# Mutating a minibinder against a bacterial ATP-binding protein

The target is a bacterial ATP-binding protein.

Target sequence: MSDAEPQAPMSSLRLNVTLPCAARYLPLLTQLTARTVDYLGFHESLRDEVVQAIDASVHGVFEADDGSSYRDVEIELTTTDTDMLVRIRYLGAPASGAGLTTIEQLLSQPQGPNGDDAPMARLQRTMKAVVVGREFGDDSVDYCELTKALPADPDADL

Starting binder: RKKKMEEKLRKFLKELIAPLEFFLALKASARFIYKKDKPNVDKYYFSFKDDDGTEYKFRIDIYRFN

The two are predicted to dock like this:
């Protein structure tokens, strides 16, 4: 009935990965992220920046060395027509008395005198939007939500 | 006419899974399960046990829309 032209399959991507917060799993996450960002068509120079920004959102949580960090990270990457949306949930805090800092504090800690080395600074430089917070309820969940515009026609970028 | 988009998607799906397959080869407890939910939805489940015996599962859903 409808005489619609055949549409090329438009892919909508939904990647949901949960990993333990241990250093040996970070390379796996980084590789999954890099291949996804490459598929989405980011230019080579921007691709590395986007991957590094996503890595910055979890690096300290995976590299903690004493179990004072979160137990797991859940990452959901989805796409709309115009944006890549990365939602990161930091799950399973250690028992009380372990001195756990919030994810907002972890991402905001400067790594040098400039503050430009803090993970939050990298995220804000790279992403269209960065939202960090904590959901309160029966279980509190720290989160980080990242929005990056998908690449468009390079000549039409406004 | 242009099959390039379908080949690009197939290549991406293979390349997305390759790091997980490499990880499975390094972990004796790892398992891979594929389920086709609908004609346009592919679901991949991976599981493994960490050193303390805790089981973890990955889920990857690929949705294709016309």
């Amino acid at each position: 009935m409808s005489d619609a032209e055949p549409q090329a399959p438009m892919s909508s991507l939904r990647l949901n990965v949960t990993l333990p917060c241990a250093a040996r799993y970070l390379p796996l996450l980084t590789q999954l992220t890099a291949r996804t960002v490459d598929y989405l068509g980011f230019h080579e120079s921007l691709r590395d920046e986007v991957v590094q920004a996503i890595d910055a959102s979890v690096h300290g949580v995976f590299e903690a060395d004493d179990g004072s960090s979160y137990r797991d990270v859940e990452i959901e990457l989805t796409t709309t027509d115009t944006d890549m949306l990365v939602r990161i949930r930091y799950l399973g805090a250690p028992a009380s008395g372990a001195g756990l800092t919030t994810i907002e504090q972890l991402l905001s800690q400067p790594q040098g005198p400039n503050g430009d080395d803090a993970p939050m600074a990298r995220l804000q430089r790279t992403m269209k939007a960065v939202v960090v917070g904590r959901e309160f309820g029966d279980d509190s969940v720290d989160y980080c939500e990242l929005t990056k515009a998908l690449p468009a026609d390079p000549d039409a970028d406004l | 006419r242009k099959k390039k988009m379908e080949e690009k998607l197939r290549k991406f799906l293979k390349e997305l899974i390759a790091p997980l397959e490499f990880f499975l080869a390094l972990k004796a407890s790892a398992r891979f399960i594929y389920k086709k939910d609908k004609p346009n939805v592919d679901k991949y489940y991976f599981s493994f046990k960490d050193d303390d015996g805790t089981e973890y599962k990955f889920r990857i859903d690929i949705y294709r829309f016309n």

All structures and outcomes here are computed predictions, with nothing measured by experiment.

## E15R, D50S and D51G

Do these mutations undermine what the starting binder does well? Yes, predicted binding weakens, and they are discarded.

The binder's Asp50 and Asp51 originally form salt bridges with target Arg24. Asp50 also hydrogen-bonds to target Tyr25, while binder Glu15 has a backbone hydrogen bond with target Arg35. The mutant cannot be placed reliably, but removing acids and adding arginine plausibly suits these positive patches poorly.

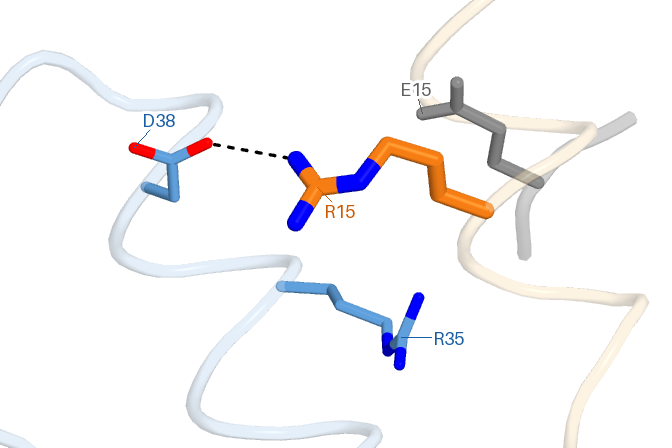
E15R near target Arg35 and Asp38, with the old side chain gray, the new one orange and target residues blue. Only one of the repeated predictions is pictured each time, with dashes for its possible hydrogen bonds; the text goes by what most predictions agree on, which may be fewer bonds.

## R59I and I62L

Does this pair affect predicted binding? It doesn't appear to, so the starting binder remains the working design.

Binder position 59 pairs with target Asn16 through the backbone, which isoleucine can do just as arginine does. Along the same strand, Leu62 rests against target Leu13, which Ile62 only grazed, without an evident payoff.

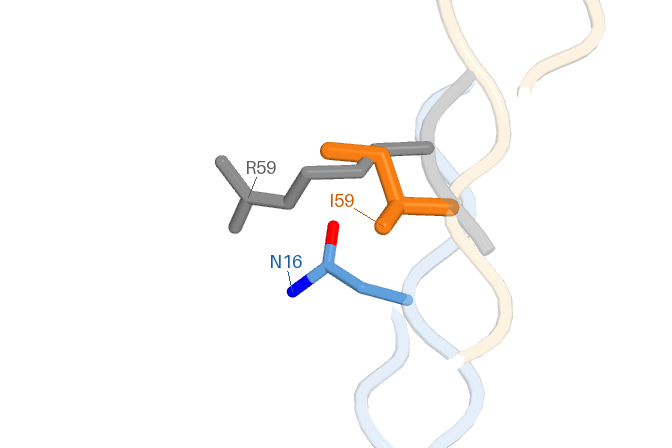
R59I beside target Asn16.

## F12G and I60A

Where does this design belong: stronger binder, weaker binder or no change? Weaker binder, by prediction, and it is dropped.

Phe12, on the binder's helix, nestles among target Leu13, Arg35, Thr36 and Tyr39, while binder Ile60 meets target Leu15. Glycine and alanine remove most of that nonpolar bulk, a likely cause, although the mutant has no dependable modelled position.

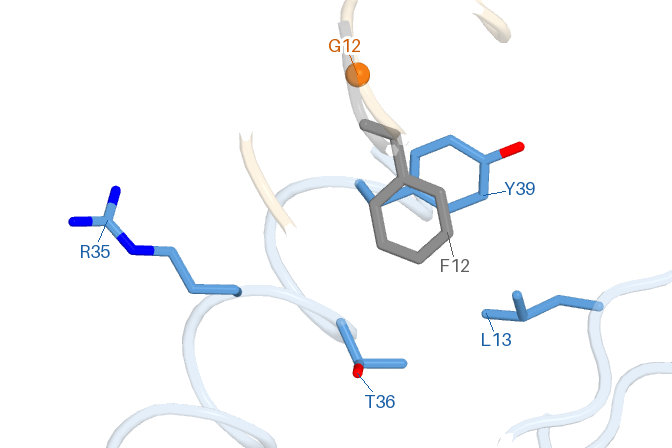
F12G with target Leu13, Arg35, Thr36 and Tyr39.

## A25L and K57T

Is this variant affinity-enhancing, affinity-reducing or neutral? It is predicted to be neutral, and neither mutation is kept.

Binder position 25 lies in a loop and makes no lasting target contact as either residue. On the binder's pairing strand, Lys57 and Thr57 both merely brush target Thr18, so little seems to be at stake.

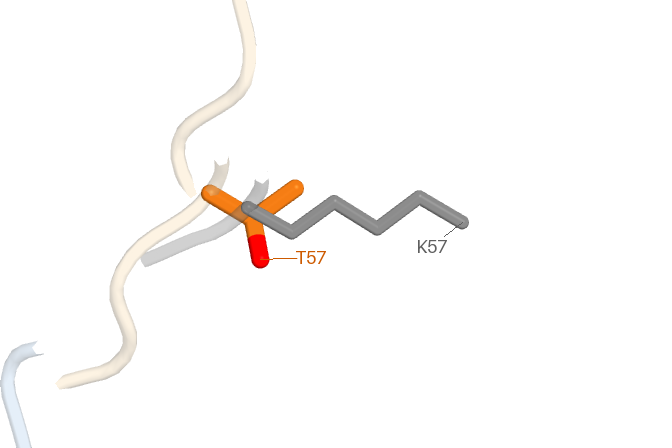
K57T, with no target residue near enough to draw.

## Y56I and Y63I

If the binder carried these mutations, would it bind more strongly? Yes, in the prediction, and this becomes the working design.

Binder Tyr56 touched target Pro20 and hydrogen-bonded to Asp72. Ile56 instead lies against target Leu19, Pro20 and Tyr25, a patch that may prefer a compact, nonpolar side chain. Further along the strand, Ile63 loses tyrosine's contact with target Arg14 but keeps the backbone bond to Ser12. Binder Asp52 also gains a salt bridge to target Arg24, while some packing elsewhere is lost. Neither mutation can be credited separately.

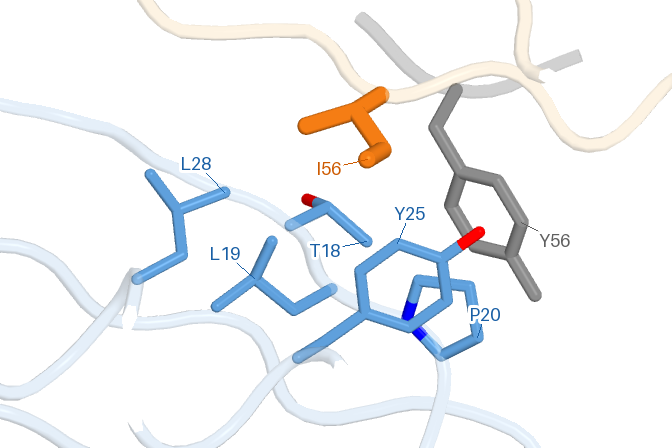
Y56I, with the old binder overlaid on the new pose, among target Leu19, Pro20 and Tyr25.

## K8R and T54R

Does this pair undercut the working design? Yes, computed binding falls, and the pair is set aside.

On the binder's helix, Arg8 preserves lysine's packing against target Tyr39 and the hydrogen bond to its backbone, adding a salt bridge to target Asp155. On the strand, Arg54 still touches target Pro20 and adds a bridge to Asp72. These favorable-looking contacts do not explain the decline.

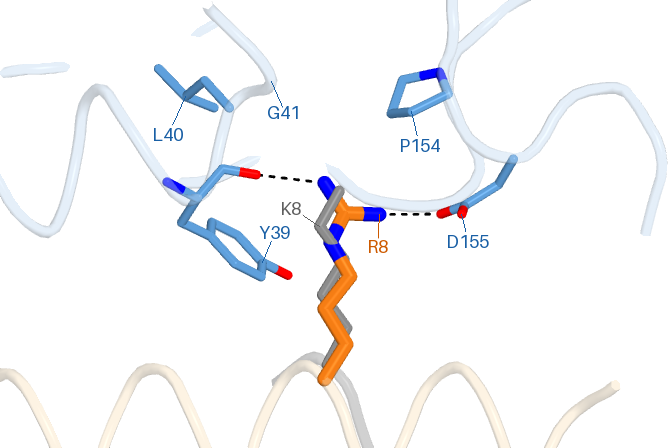
K8R near target Tyr39 and Asp155.

## K8R, D61K and F65L

Do these mutations change how the binder holds its target? They seem to: modelled binding weakens, so the working design stands.

Binder Lys61 retains the backbone bond to target Arg14 but brings a positive charge beside it, probably causing repulsion. In the binder's tail, Leu65 loses phenylalanine's backbone bond to target Met10 and its contact with Ser11. Binder Arg8 still hydrogen-bonds to target Tyr39 but no longer lies against it. Any of these could contribute.

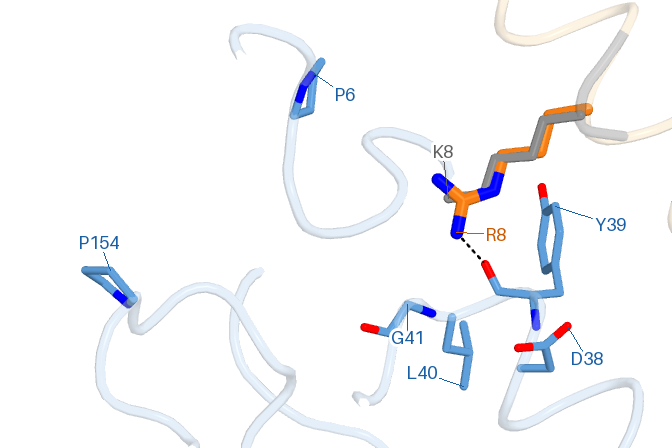
K8R with target Asp38, Tyr39 and Leu40.

## K8R and R59I

Stronger, weaker or unchanged: which describes this design? Stronger, as computed, and both mutations join the working design.

Binder Arg8 engages target Tyr39 as lysine did, and binder Ile59 keeps the backbone pairing with target Asn16. Binder Asp61 now also leans on target Arg14. Isoleucine's preference for strands might help, but R59I brought no gain alongside I62L, and K8R appeared in weaker designs, so the cause is uncertain.

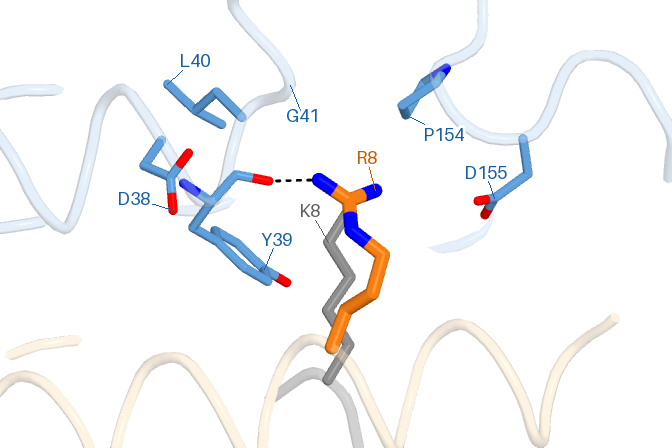
K8R with target Tyr39, Pro154 and Asp155.

## K2E, T54V and I59G

Does this combination enhance affinity, reduce it or leave it alone? It sharply reduces predicted affinity and is rejected.

At the start of the binder's helix, Glu2 largely loses lysine's contact with target Met10, while Val54 on the strand still meets target Pro20. Binder Gly59 keeps its backbone bond to target Asn16, but glycine is flexible and may destabilize the strand. Binder Pro19 also parts from target Gln31.

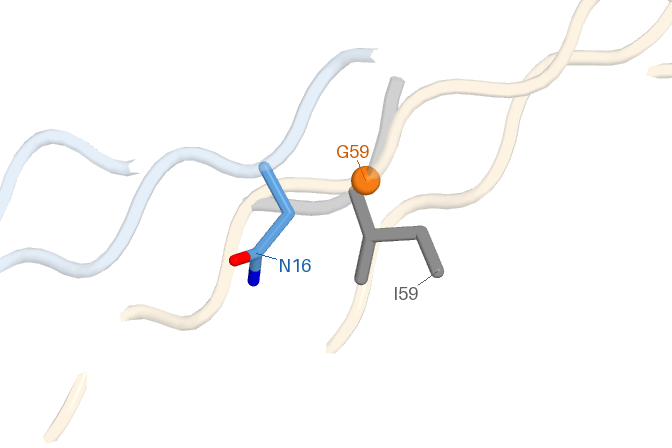
I59G beside target Asn16.

## K2Q, R8K and T54S

Would these substitutions tighten binding? No, it is expected to weaken instead, and they are not retained.

Binder Gln2 gives up lysine's contact with target Met10. Binder Lys8 and Ser54 preserve their positions' contacts with target Tyr39 and Pro20, respectively. This design and the previous one both replace Lys2 and Thr54, suggesting that at least one of those binder residues matters.

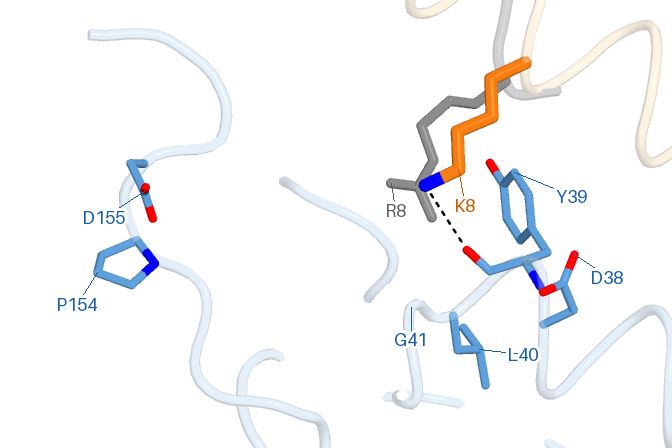
R8K near target Tyr39 and Asp155.

## L20F, F58L and I62H

Do these mutations erode the working design's strengths? No, they build on them, improving predicted binding, and all are carried forward.

On the binder's helix, Leu20 had no stable contact, whereas the larger Phe20 reaches target Leu28 and Leu32. On the strand, Leu58 keeps target Leu15 and Val17 but releases Leu32 in this model, so the size changes may complement each other. Binder His62 touches and hydrogen-bonds to target Ser11, a polar partner that isoleucine only skimmed. Their individual shares are unresolved here.

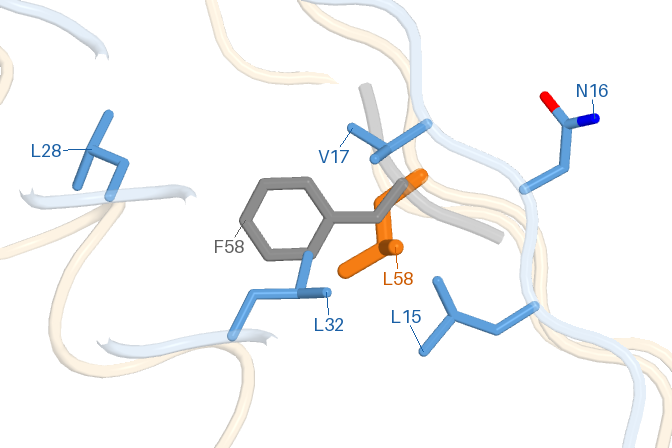
F58L among target Leu15, Val17, Leu28 and Leu32.

## R1K, F23N and R64V

Does this set make a difference to binding? It seems to: computed binding improves, giving a new working design.

Asn23, on the binder's helix, touches target Leu28 as phenylalanine did. Near the binder's ends, Lys1 loses a glancing contact with target Met10, and Val64 stays at the fringe of target Met10 and Ser11. The contacts offer no clear reason for the gain.

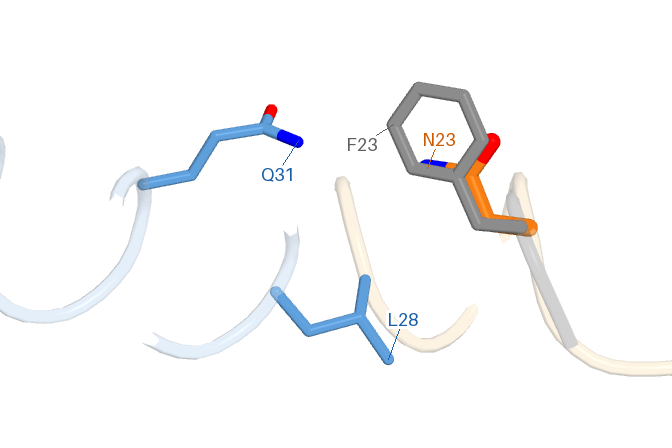
F23N beside target Leu28 and Gln31.

## H62L and F65L

Is the result a stronger binder, a weaker one or much the same? A weaker one, according to the prediction, so both mutations are dropped.

Binder Leu62 touches target Leu13 but cannot reproduce histidine's hydrogen bond to Ser11. Binder Leu65 hardly reaches target Met10, whereas Phe65 bonded to its backbone and lay along Met10, Ser11 and Ser12. This end of the interface appears to loosen.

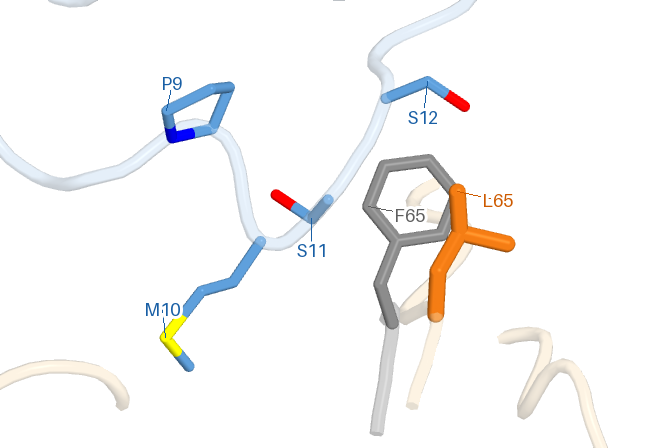
F65L with target Pro9, Met10, Ser11 and Ser12.

## A25L and H62L

Should this variant count as affinity-enhancing, affinity-reducing or neutral? Strongly affinity-reducing in the model, and it is discarded.

Binder position 25 still has no persistent target contact. Binder Leu62 loses histidine's hold on target Ser11 and only grazes Ser12 and Leu13. Since A25L was tolerated in an earlier design, H62L is the likelier cause.

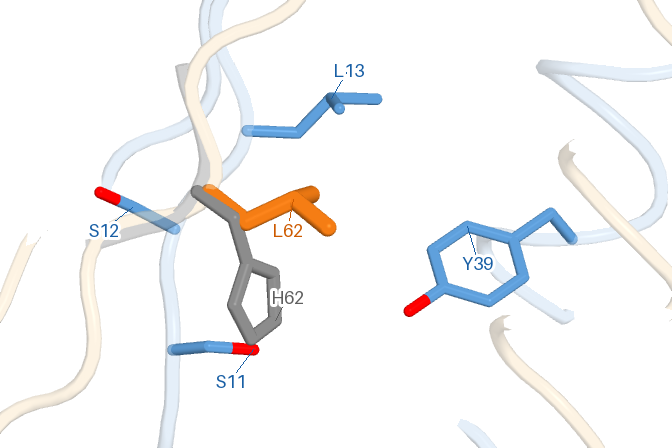
H62L near target Ser11, Ser12, Leu13 and Tyr39.

## N23F, K57T and H62L

With these mutations, would binding get stronger? No, it is predicted to become far weaker, leaving the working design in place.

Binder Leu62 touches target Ser11 but lacks the hydrogen bond. The restored Phe23 meets target Leu28 while its binder neighbor Leu24 loses that contact, and binder Thr57 remains peripheral. Every design replacing His62 has suffered, which suggests histidine suits this polar spot better than leucine.

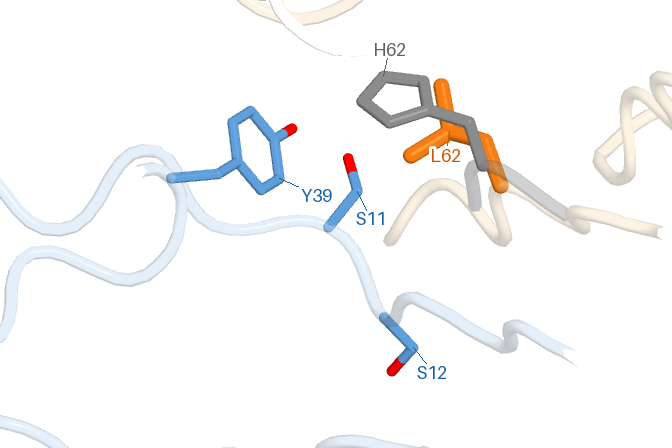
H62L with target Ser11, Ser12 and Tyr39.

## N23F, K35L and T54R

Do these changes compromise the working design? Yes, modelled binding declines, and none is adopted.

Binder Arg54 keeps target Pro20, bridges to Asp72 and hydrogen-bonds to the backbone of Arg71, yet its extra contacts again accompany a loss. Burying and ordering a long, charged side chain may cost more than it returns. With Phe23 against target Leu28, binder Leu24 again loses its contact there. Binder position 35, on another strand, engages the target in neither form.

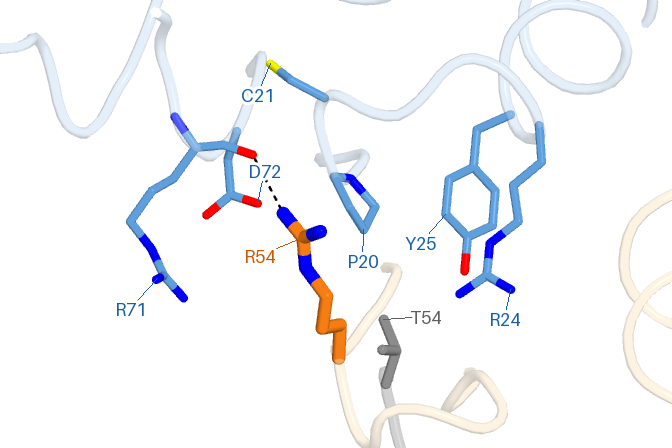
T54R near target Pro20, Arg71 and Asp72.

## D61E and F65S

Is binding sensitive to this pair? The prediction suggests not, and the working design is unchanged.

Binder Glu61 conserves the negative charge, backbone bond and packing at target Arg14. Binder Ser65 sheds the ring's contacts but keeps the backbone bond to target Met10. Binder His62 loses its hydrogen bond to target Ser11 without evident cost, so that bond alone probably does not explain histidine's value.

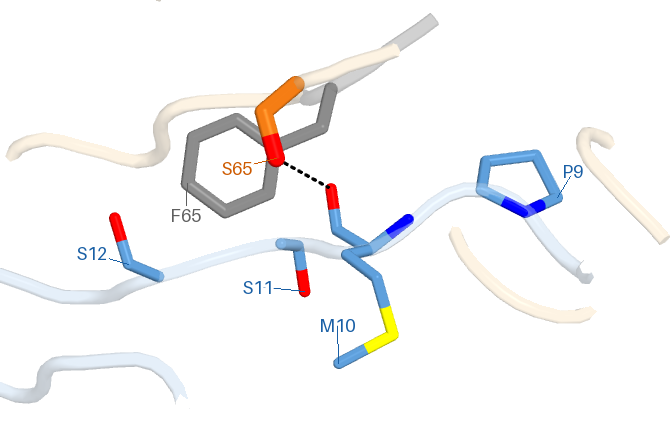
F65S with target Pro9, Met10, Ser11 and Ser12.

## D52E, K57T and F65L

Which bin fits this design: stronger, weaker or no change? No change in predicted binding, so the mutations are left out.

In the binder's loop, Glu52 maintains the salt bridge to target Arg24, and Thr57 on the strand remains marginal. Binder Leu65 keeps the backbone bond to target Met10, unlike in the weaker F65L designs, hinting that this bond matters more than the ring.

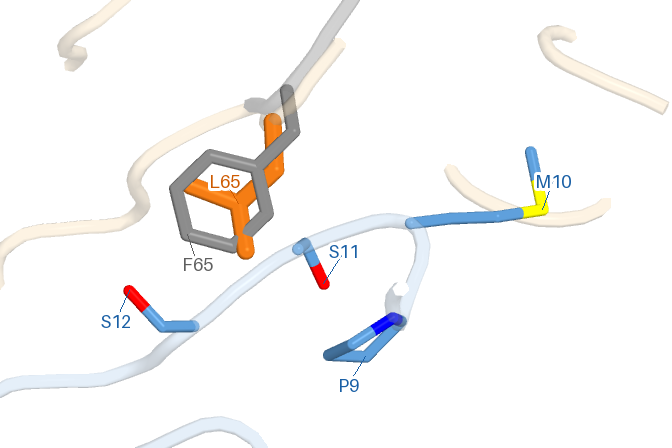
F65L alongside target Met10, Ser11 and Ser12.

## The resulting binder

The best design overall is the one formed by adding R1K, F23N and R64V, and it is predicted to bind far better than the start. It also carries K8R, L20F, Y56I, F58L, R59I, I62H and Y63I.

Final binder: KKKKMEERLRKFLKELIAPFEFNLALKASARFIYKKDKPNVDKYYFSFKDDDGTEIKLIIDHIVFN

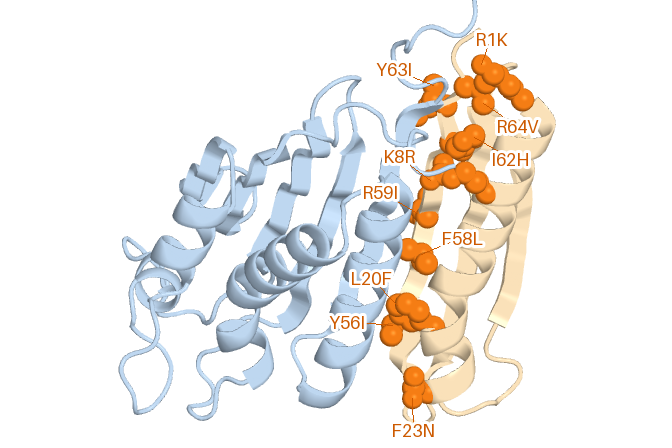
The whole final complex, with the target pale blue, the binder pale orange and side chains that differ from the start as orange spheres.

## What this target wants from a binder

The predictions favor a strand and tail whose backbone at binder positions 59, 61, 63 and 65 pairs with target Asn16, Arg14, Ser12 and Met10. Isoleucine fits at 59 and 63, an acid at 61 and histidine at 62. Position 65 seems flexible about its side chain provided the backbone bond survives.

They also favor nonpolar cover across the target's strand and helix: binder Phe12, Leu16 and Phe20 from one side, and Ile56, Leu58 and Ile60 from the other. At the edges, acids at binder positions 50 and 52 complement target Arg24, and binder Arg8 meets target Tyr39. The favored binder also has Lys2, Asn23 and Thr54, though their separate roles are uncertain.

Changes to avoid, all inferred from combined mutations, include stripping bulk from positions 12 and 60, removing the acids facing target Arg24, and placing glycine at 59, lysine at 61 or leucine in place of His62. Arginine at 54 also warrants caution, since an added salt bridge does not guarantee better predicted binding.